# A helical minibinder against a bacterial anti-sigma factor antagonist

The target is a bacterial anti-sigma factor antagonist, a type of protein that helps regulate transcription by engaging the inhibitor of a sigma factor.

Target sequence: MSNFSVHSRAAHSAHDVAVHVLDLEGELDAHTASDLEAAFEQCRAEDHHHIIVNGADLDYISSAGLGVFMAYVEDVREAGGDIKIANLKPKVYNVFDLLGFPMLFDIEDTEEEALARFEENAEDAPEPSDAPGENRIA

Starting minibinder, 65 residues: PAEGETPEERARRAKELKEIAKAMFKEIFEEIAKQGARRKRDIRKITFRLMKKHYPLFAPYVDLL

Here is the predicted structure of the unmutated complex.
């Protein structure tokens, strides 16, 4: 069986945006994809919608592993959050890049850069809803 | 991927993967332009839908890398 683990921890951006980090280690493939699925389900259950996946120790990813990212990102974004990816090793990044994942995900060189991206999203309010109070500021 | 496959056969499959991916990206960019999508979230919704559509067609080829 392939070695794989997910370790979760809290983090905060400079502007107090609560972020949850998933540290991946080992090989993410069809045999281990369920471990990442369980981590994303736990994030949903605990209302962690600002997620960074840290790939610093991720040695391999298969199509099944990539599919887990696809399966969860829309739900996380619909809840007002995002799944951002950081620290991918070059070989793993090349797999993401081949399928155009940088068009779909923020993929950053470092965790600090990914954290900063949540600050931009929080301040950008990219979905100024029809909520009347937000458009009364002048 | 069969280990008995020649290097030339493996190279041909890699080219096939690249052609499939190129066709997918062309479709994504054409749809972005057709809808006039400019916001990141709208571009990402189009990209997500089309990547999901094409994913089963070339996902096994990814595992050959």
């Amino acid at each position: 069986m392939s070695n794989f683990s997910v370790h979760s921890r809290a983090a905060h951006s400079a502007h107090d945006v609560a972020v949850h980090v998933l540290d991946l280690e080992g090989e993410l493939d069809a045999h281990t994809a369920s471990d990442l699925e369980a981590a994303f389900e736990q994030c949903r259950a605990e209302d962690h919608h600002h997620i960074i996946v840290n790939g610093a120790d991720l040695d391999y990813i298969s199509s099944a592993g990539l599919g887990v990212f696809m399966a969860y990102v829309e739900d996380v974004r619909e809840a007002g959050g995002d799944i951002k990816i950081a620290n991918l090793k070059p070989k793993v990044y090349n797999v993401f890049d081949l399928l155009g994942f940088p068009m779909l995900f923020d993929i950053e060189d470092t965790e600090e850069e990914a954290l900063a991206r949540f600050e931009e999203n929080a301040e950008d309010a990219p979905e100024p809803s029809d909520a009347p109070g937000e458009n009364r500021i002048a | 991927p069969a280990e008995g496959e020649t290097p030339e056969e493996r190279a041909r499959r890699a080219k096939e993967l690249k052609e499939i991916a190129k066709a997918m990206f062309k479709e994504i960019f054409e749809e972005i332009a057709k809808q006039g999508a400019r916001r990141k979230r709208d571009i990402r919704k189009i990209t997500f839908r089309l990547m999901k559509k094409h994913y089963p067609l070339f996902a096994p080829y990814v595992d050959l890398l």

The site is largely helical and nonpolar. Target residues L66, M70 and V73 form one part of it, and L98, L99, G100, F101, M103 and L104 form another. Polar groups lie at the margins, among them the target's S63, E74, R77 and D106.

The binder meets this surface with two helices and a trailing loop. Helix 1 lies against target L98, L99 and M103, helix 2 reaches from target D106 past M70 to L66, and the loop contacts target S63.

All structures and binding outcomes here come from computation, not from laboratory measurement. Each round compares a variant with the working design, the best sequence up to that point.

## The two helices and the nonpolar surface

Round 1 evaluates F25N, in binder helix 1. This binder is predicted to bind far more strongly than the starting design. Phenylalanine rests against target L99, G100 and M103, whereas the smaller, polar asparagine only grazes target L98, L99 and G100. Elsewhere, binder V62 moves from target L99 to S63, and binder Y55 loses its hydrogen bond to the backbone of target G67. Removing the ring may let the binder settle differently, but the contacts alone do not explain the gain. F25N is carried forward.

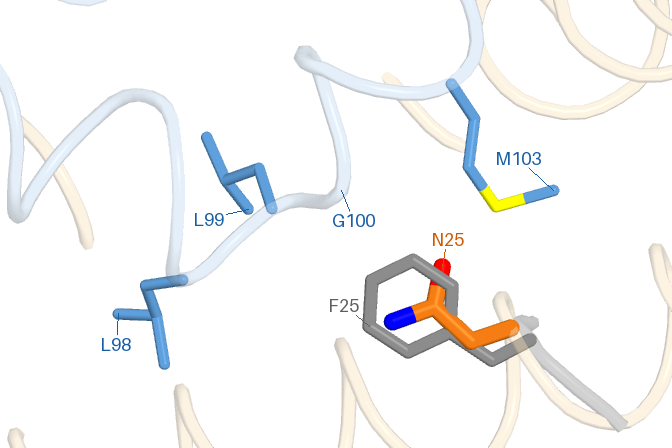
F25N, with the old side chain in gray, the new one in orange, and target L98, L99, G100 and M103 in blue. Here and below, any dashes link polar atoms that lie close in one sampled model; the description keeps to bonds found in a majority of the models.

In round 2, the F48L variant shows better predicted binding. Both side chains project from helix 2 toward target M70, V73, E74 and L104, and binder Y55 now also reaches target M70. Leucine keeps the nonpolar character with less bulk, which plausibly allows the helix a closer fit. F48L joins the working design.

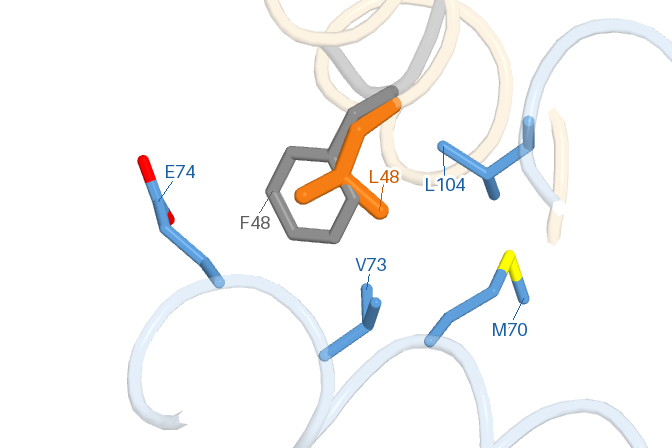
F48L beside target M70, V73, E74 and L104.

Round 3 sets A21I against the working design, and the prediction is a tie. Isoleucine touches target L98 and L99 from helix 1, as alanine does. Binder V62 regains target L99, but binder L17 and K18 lose target L98, and binder M24 loses target L99. The larger residue seems to make room at its neighbors' expense. A21 stays.

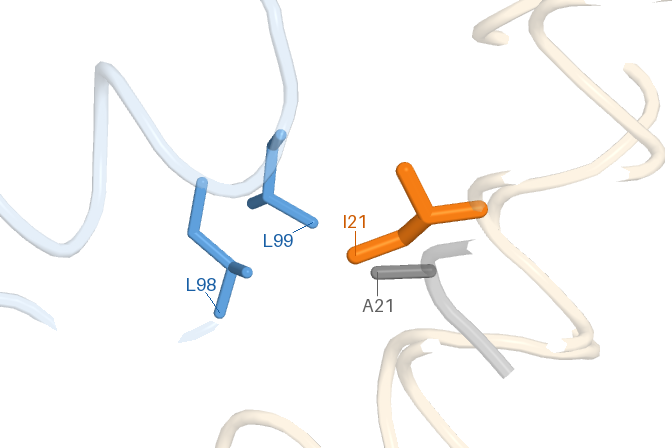
A21I beside target L98 and L99.

The H54W variant of round 4, set against the working design, is modelled as an equivalent binder. Neither histidine nor tryptophan keeps a steady contact with the target from this helix 2 position, so the larger ring apparently has nothing to cover. The mutation is set aside.

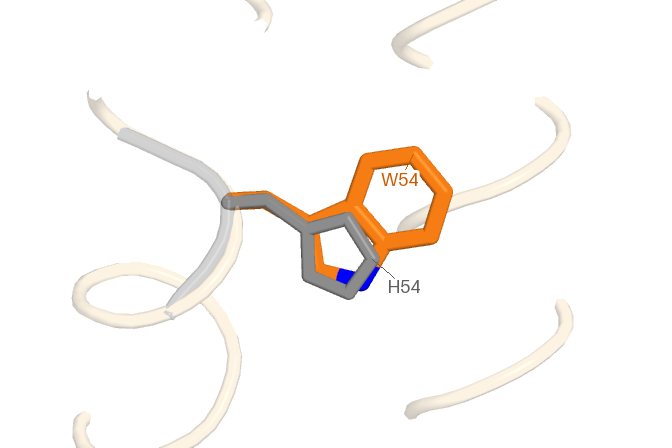
H54W, with no target residue close enough to be drawn.

Round 5 evaluates N25L. This binder is predicted to bind far more weakly than the working design. It cannot be placed reliably on the target, so there are no new contacts to compare with asparagine's light touch on target L98, L99 and G100. The cause is unclear, although in this background simply being smaller than phenylalanine is evidently not enough. The working design keeps N25.

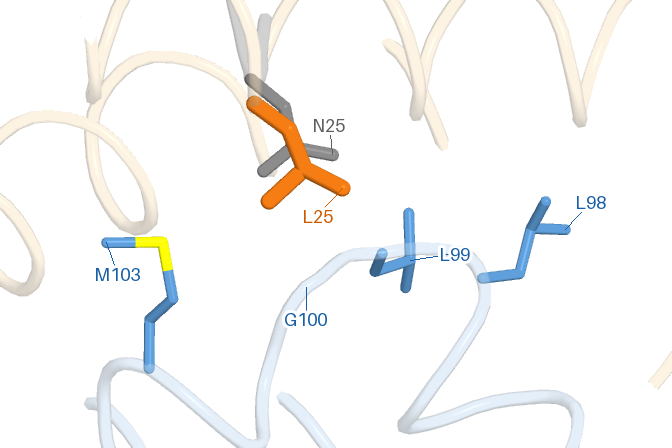
N25L, with the variant laid onto the earlier design's pose beside target L98, L99, G100 and M103.

## Charged positions in and around the interface

In round 6, the K34R variant shows essentially unchanged predicted binding. This helix 1 position has no lasting target contact with either residue, and the exchange preserves the positive charge. K34 stays.

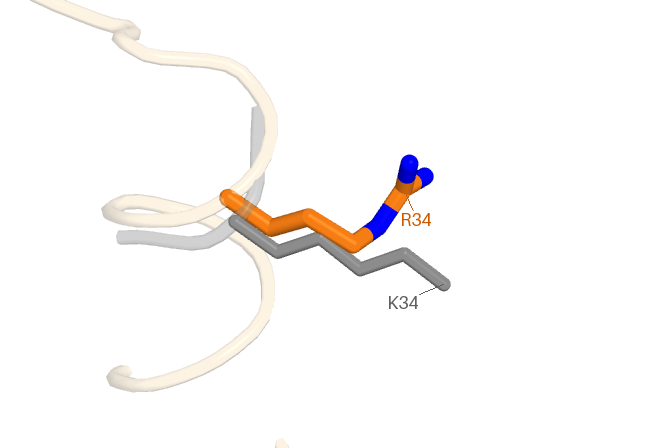
K34R, with no target residue near enough to show.

Round 7 compares I28E, R44K, K52S and F58R together with the working design, and the predicted advantage goes to the working design by a wide margin. The variant has no dependable bound position. Before mutation, binder R44 forms a salt bridge with target D106 and hydrogen bonds to the backbone of target M103, L104 and F105. Binder I28 brushes target M103, while binder K52 and F58 lie against target M70 and L99, respectively.

Lysine lacks arginine's broad array of hydrogen bond donors, and I28E and F58R bring charges toward nonpolar surface. Any of these could contribute, but none is tested alone. All four mutations are dropped.

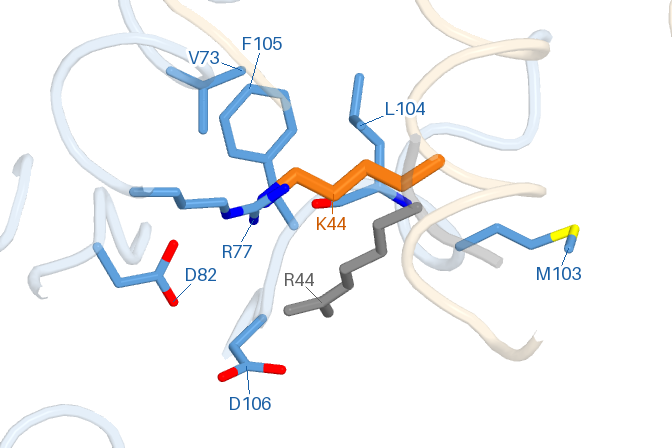
R44K, with the variant laid onto the earlier design's pose near target residues including R77, M103, L104, F105 and D106.

The E5L variant of round 8 is computed to be an equivalent binder to the working design. Position 5 lies in the binder's opening loop, where neither glutamate nor leucine holds on to the target, so the lost charge probably matters little. E5 remains.

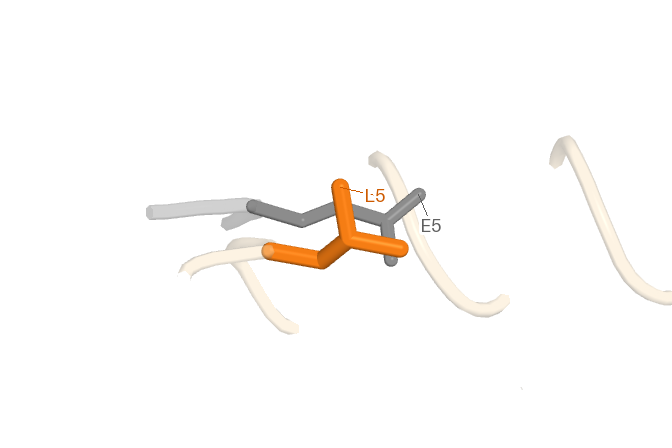
E5L, with the old binder laid onto the new pose and no target residue close enough to be drawn.

## Helix 1 and the surroundings of target L99

Round 9 evaluates A23P. This binder is expected to bind far more weakly than the working design. Neither residue has a steady target contact, yet binder A21 loses target L98, while binder L65 gains target V95. Proline lacks the backbone amide hydrogen that a helix uses for hydrogen bonding, so distortion of helix 1 is the likely cause. A23 is retained.

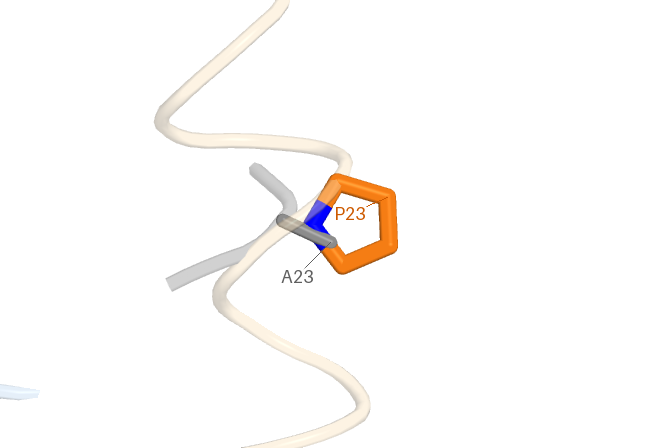
A23P, with the old binder laid onto the new pose and no target residue near enough to show.

In round 10, the V62I variant shows much poorer predicted binding. From the trailing loop, valine touches target S62, S63 and L66, and isoleucine exchanges target S62 for L99. Meanwhile, binder K18 loses target L98, and binder A21 loses both target L98 and L99. The added nonpolar bulk may intrude where helix 1 otherwise rests. The mutation is not kept.

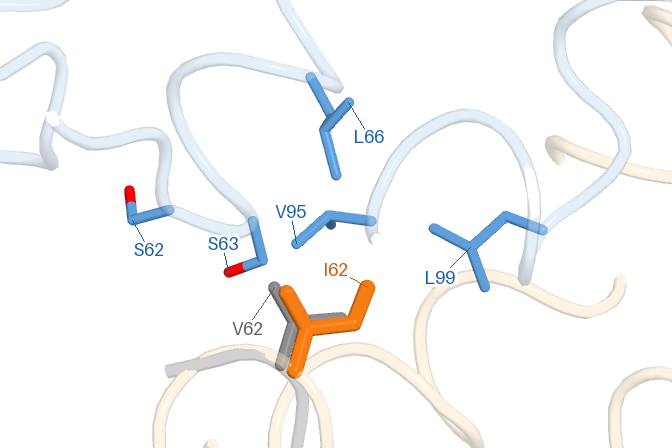
V62I among target S62, S63, L66, V95 and L99.

Round 11 weighs M51R against the working design, which holds a large predicted advantage. Methionine, in the middle of helix 2, sits against target G100 and F101. Arginine instead touches target L104 and donates a hydrogen bond to the backbone of target L99. Binder A21 and M24 lose contact with that same L99, although binder V62 gains it. The new bond probably cannot repay the cost of putting a charge in nonpolar surroundings. M51 stays.

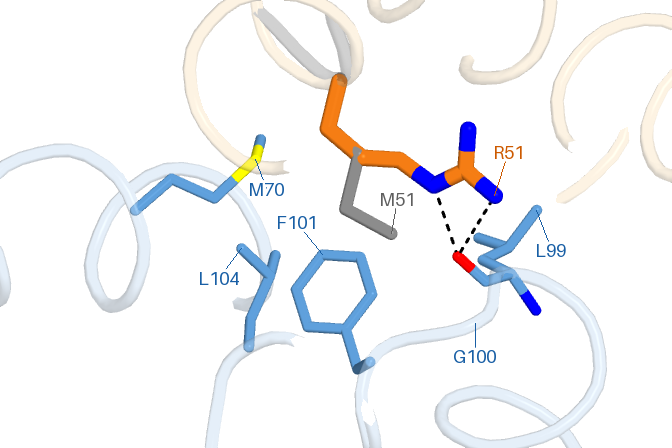
M51R among target M70, L99, G100, F101 and L104.

## The flanks of the helices and the trailing loop

The round 12 variant, carrying R13Y, F29R, K52R and F58W, is predicted to be an equivalent binder to the working design. On helix 2, W58 keeps phenylalanine's contact with target L99 and adds target L66, M70 and F101. Where binder K52 simply leans on target M70, arginine hydrogen bonds to its backbone and forms a salt bridge with target E74.

On helix 1, position 29 gives up target M103, A21 loses target L98, and position 13 remains without a steady partner. Gains and losses may cancel, or each may be small. None of the four mutations is adopted.

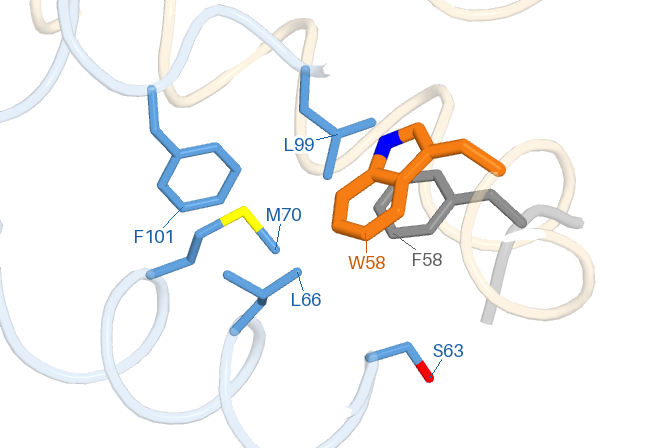
F58W beside target S63, L66, M70, L99 and F101.

In round 13, the K22E variant shows about the same predicted binding. The mutation reverses a charge on helix 1, but neither side chain has a stable partner on the target, which presumably explains the tolerance. K22 remains.

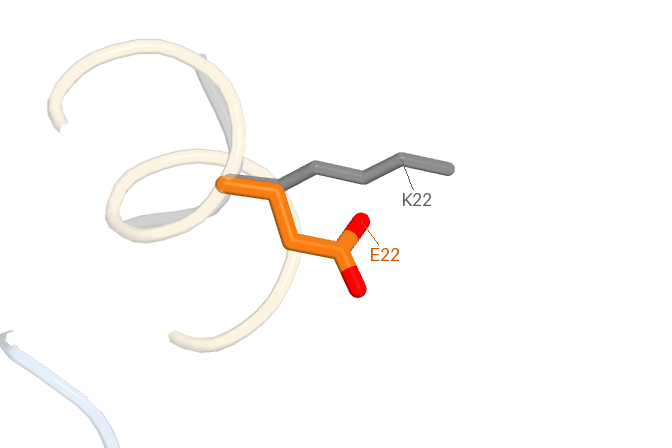
K22E, with no target residue close enough to appear.

In round 14, the A59L variant shows far poorer predicted binding. Both residues only skim target S63 from late in helix 2. Elsewhere, binder D63 loses its hydrogen bond to the backbone of target S63, and binder K18 and A21 lose target L98 and L99, respectively. A salt bridge appears between binder K52 and target E74. These scattered changes suggest that leucine's bulk alters how the binder folds or sits. A59 is kept.

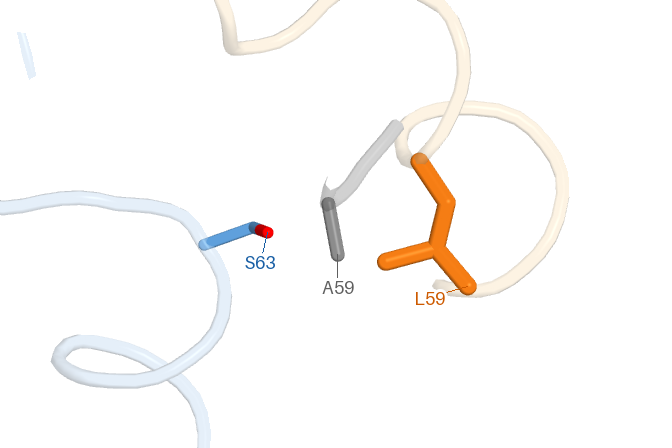
A59L near target S63.

Round 15 matches N25L, K40Q, H54W and V62N together against the working design, and the predicted advantage goes to the variant. The binder shifts on the target. In place of valine's nonpolar contacts, binder N62 hydrogen bonds to the side chain and backbone of target S63, makes a backbone hydrogen bond with target Y60, and still touches target S62. Binder M51 gains target M70 and L104, and binder Y55 gains target L66 while giving up its bond to the target S63 backbone.

Binder Q40 lacks lysine's salt bridge with target D106, binder L25 only grazes target G100 and M103, and binder W54 has no steady contact. Helix 1 also loses some contact with target L98 and L99.

The polar pairing at binder N62 is an attractive explanation, but no variant isolates it. N25L, strongly disfavored alone, is accommodated here, so its effect appears to depend on the rest of the sequence. All four mutations enter the working design.

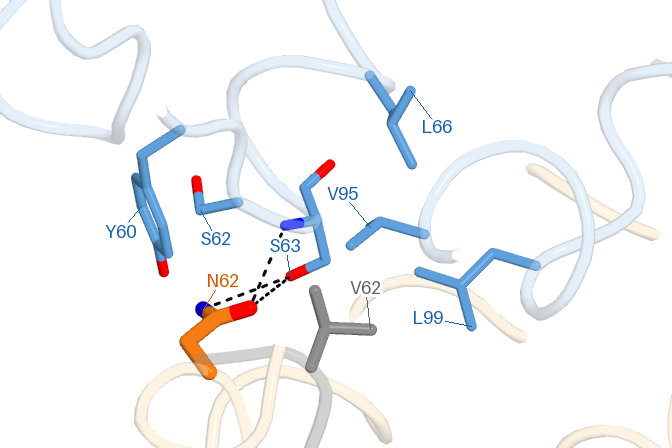
V62N among target Y60, S62, S63, L66, V95 and L99.

## The surface from target M70 to M103

The M51Q variant of round 16, set against the working design, is predicted to be a far weaker binder. Methionine nestles among target M70, G100, F101 and L104. Glutamine, similar in length but polar, trades these contacts for hydrogen bonds to the backbone of target L99 and G100. As with arginine, such bonding seems a poor substitute for nonpolar packing here. M51 stays.

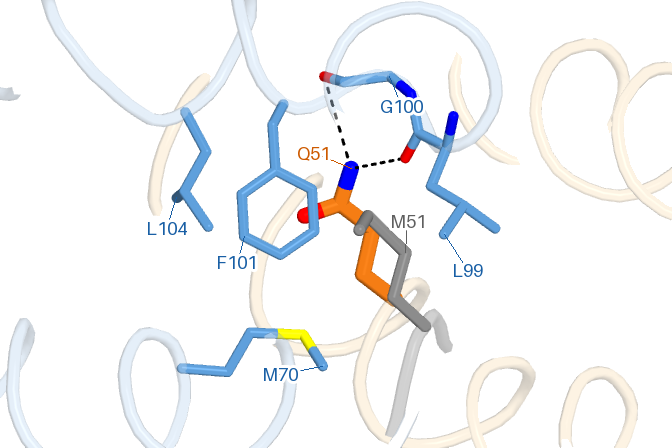
M51Q among target M70, L99, G100, F101 and L104.

Round 17 evaluates E3P, L25F, L48F and K52L together. This binder is computed to bind far more weakly than the working design. Binder F25 presses on target L98, G100 and M103, where leucine makes only light contact. Binder positions 48 and 52 keep their partners, and loop position 3 has none before or after. The contacts do little to explain the loss. Restoring the phenylalanines replaced in rounds 1 and 2 is a plausible cause, but the four mutations cannot be separated, and none is kept.

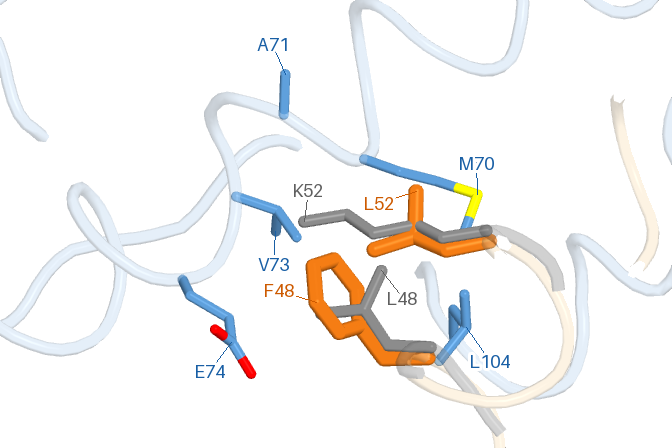
L48F and K52L beside target M70, A71, V73, E74 and L104.

In round 18, the F29R variant shows essentially unchanged predicted binding. The ring's contact with target M103 disappears, as does the hydrogen bond from binder R44 to that residue's backbone. Both seem dispensable here, in keeping with the tie in round 12, which also includes F29R. F29 remains.

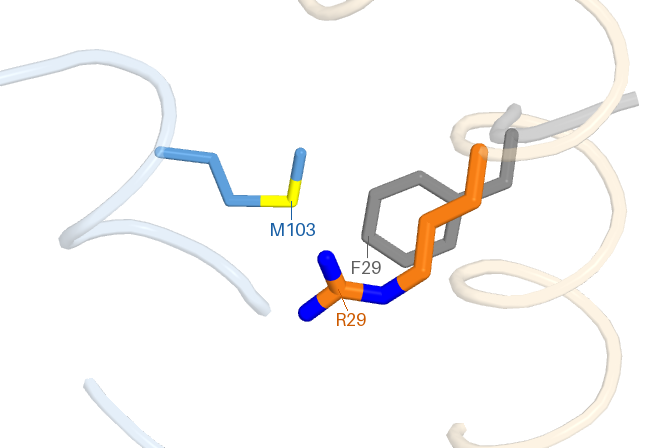
F29R near target M103.

## The interface as a whole

The best design overall is the round 15 variant, predicted to bind far more strongly than the start and modelled with a confident interface. It differs from the start by F25L, K40Q, F48L, H54W and V62N.

Final sequence: PAEGETPEERARRAKELKEIAKAMLKEIFEEIAKQGARRQRDIRKITLRLMKKWYPLFAPYNDLL

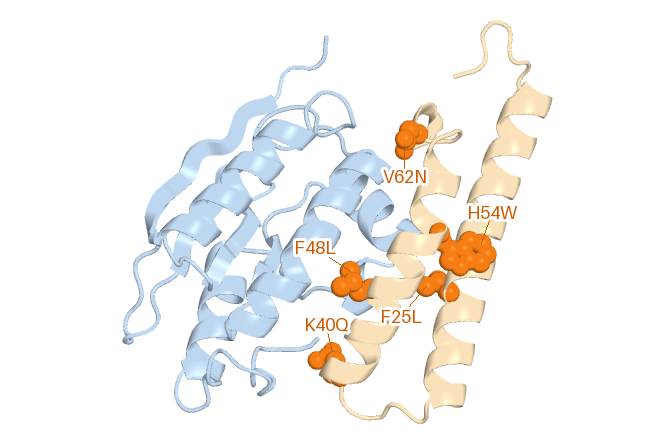
The whole final complex, with the target in pale blue, the binder in pale orange, and side chains that differ from the start as orange spheres.

The predictions favor a binder whose helix 2 lays nonpolar side chains over target M70, F101 and L104. Methionine at binder position 51 is strongly preferred to arginine or glutamine, and leucine at 48 to phenylalanine. Binder Y55 and F58 extend this surface to target L99, while L17, A21 and M24 on helix 1 cover target L98 and L99.

At the margins, the favored design has polar partners: binder R44 for target D106 and the nearby backbone, and binder N62 for target Y60 and S63. Neither residue's contribution is tested alone. At binder position 25, the predictions lean away from phenylalanine, favoring asparagine in the earlier designs and accepting leucine only alongside other mutations.

The changes to avoid, by these predictions, are charge or polarity at binder position 51, proline within helix 1, and extra nonpolar bulk at binder positions 59 and 62. The substitutions tried singly at binder positions 5, 21, 22, 29, 34 and 54 make little predicted difference, which suggests some freedom of choice there.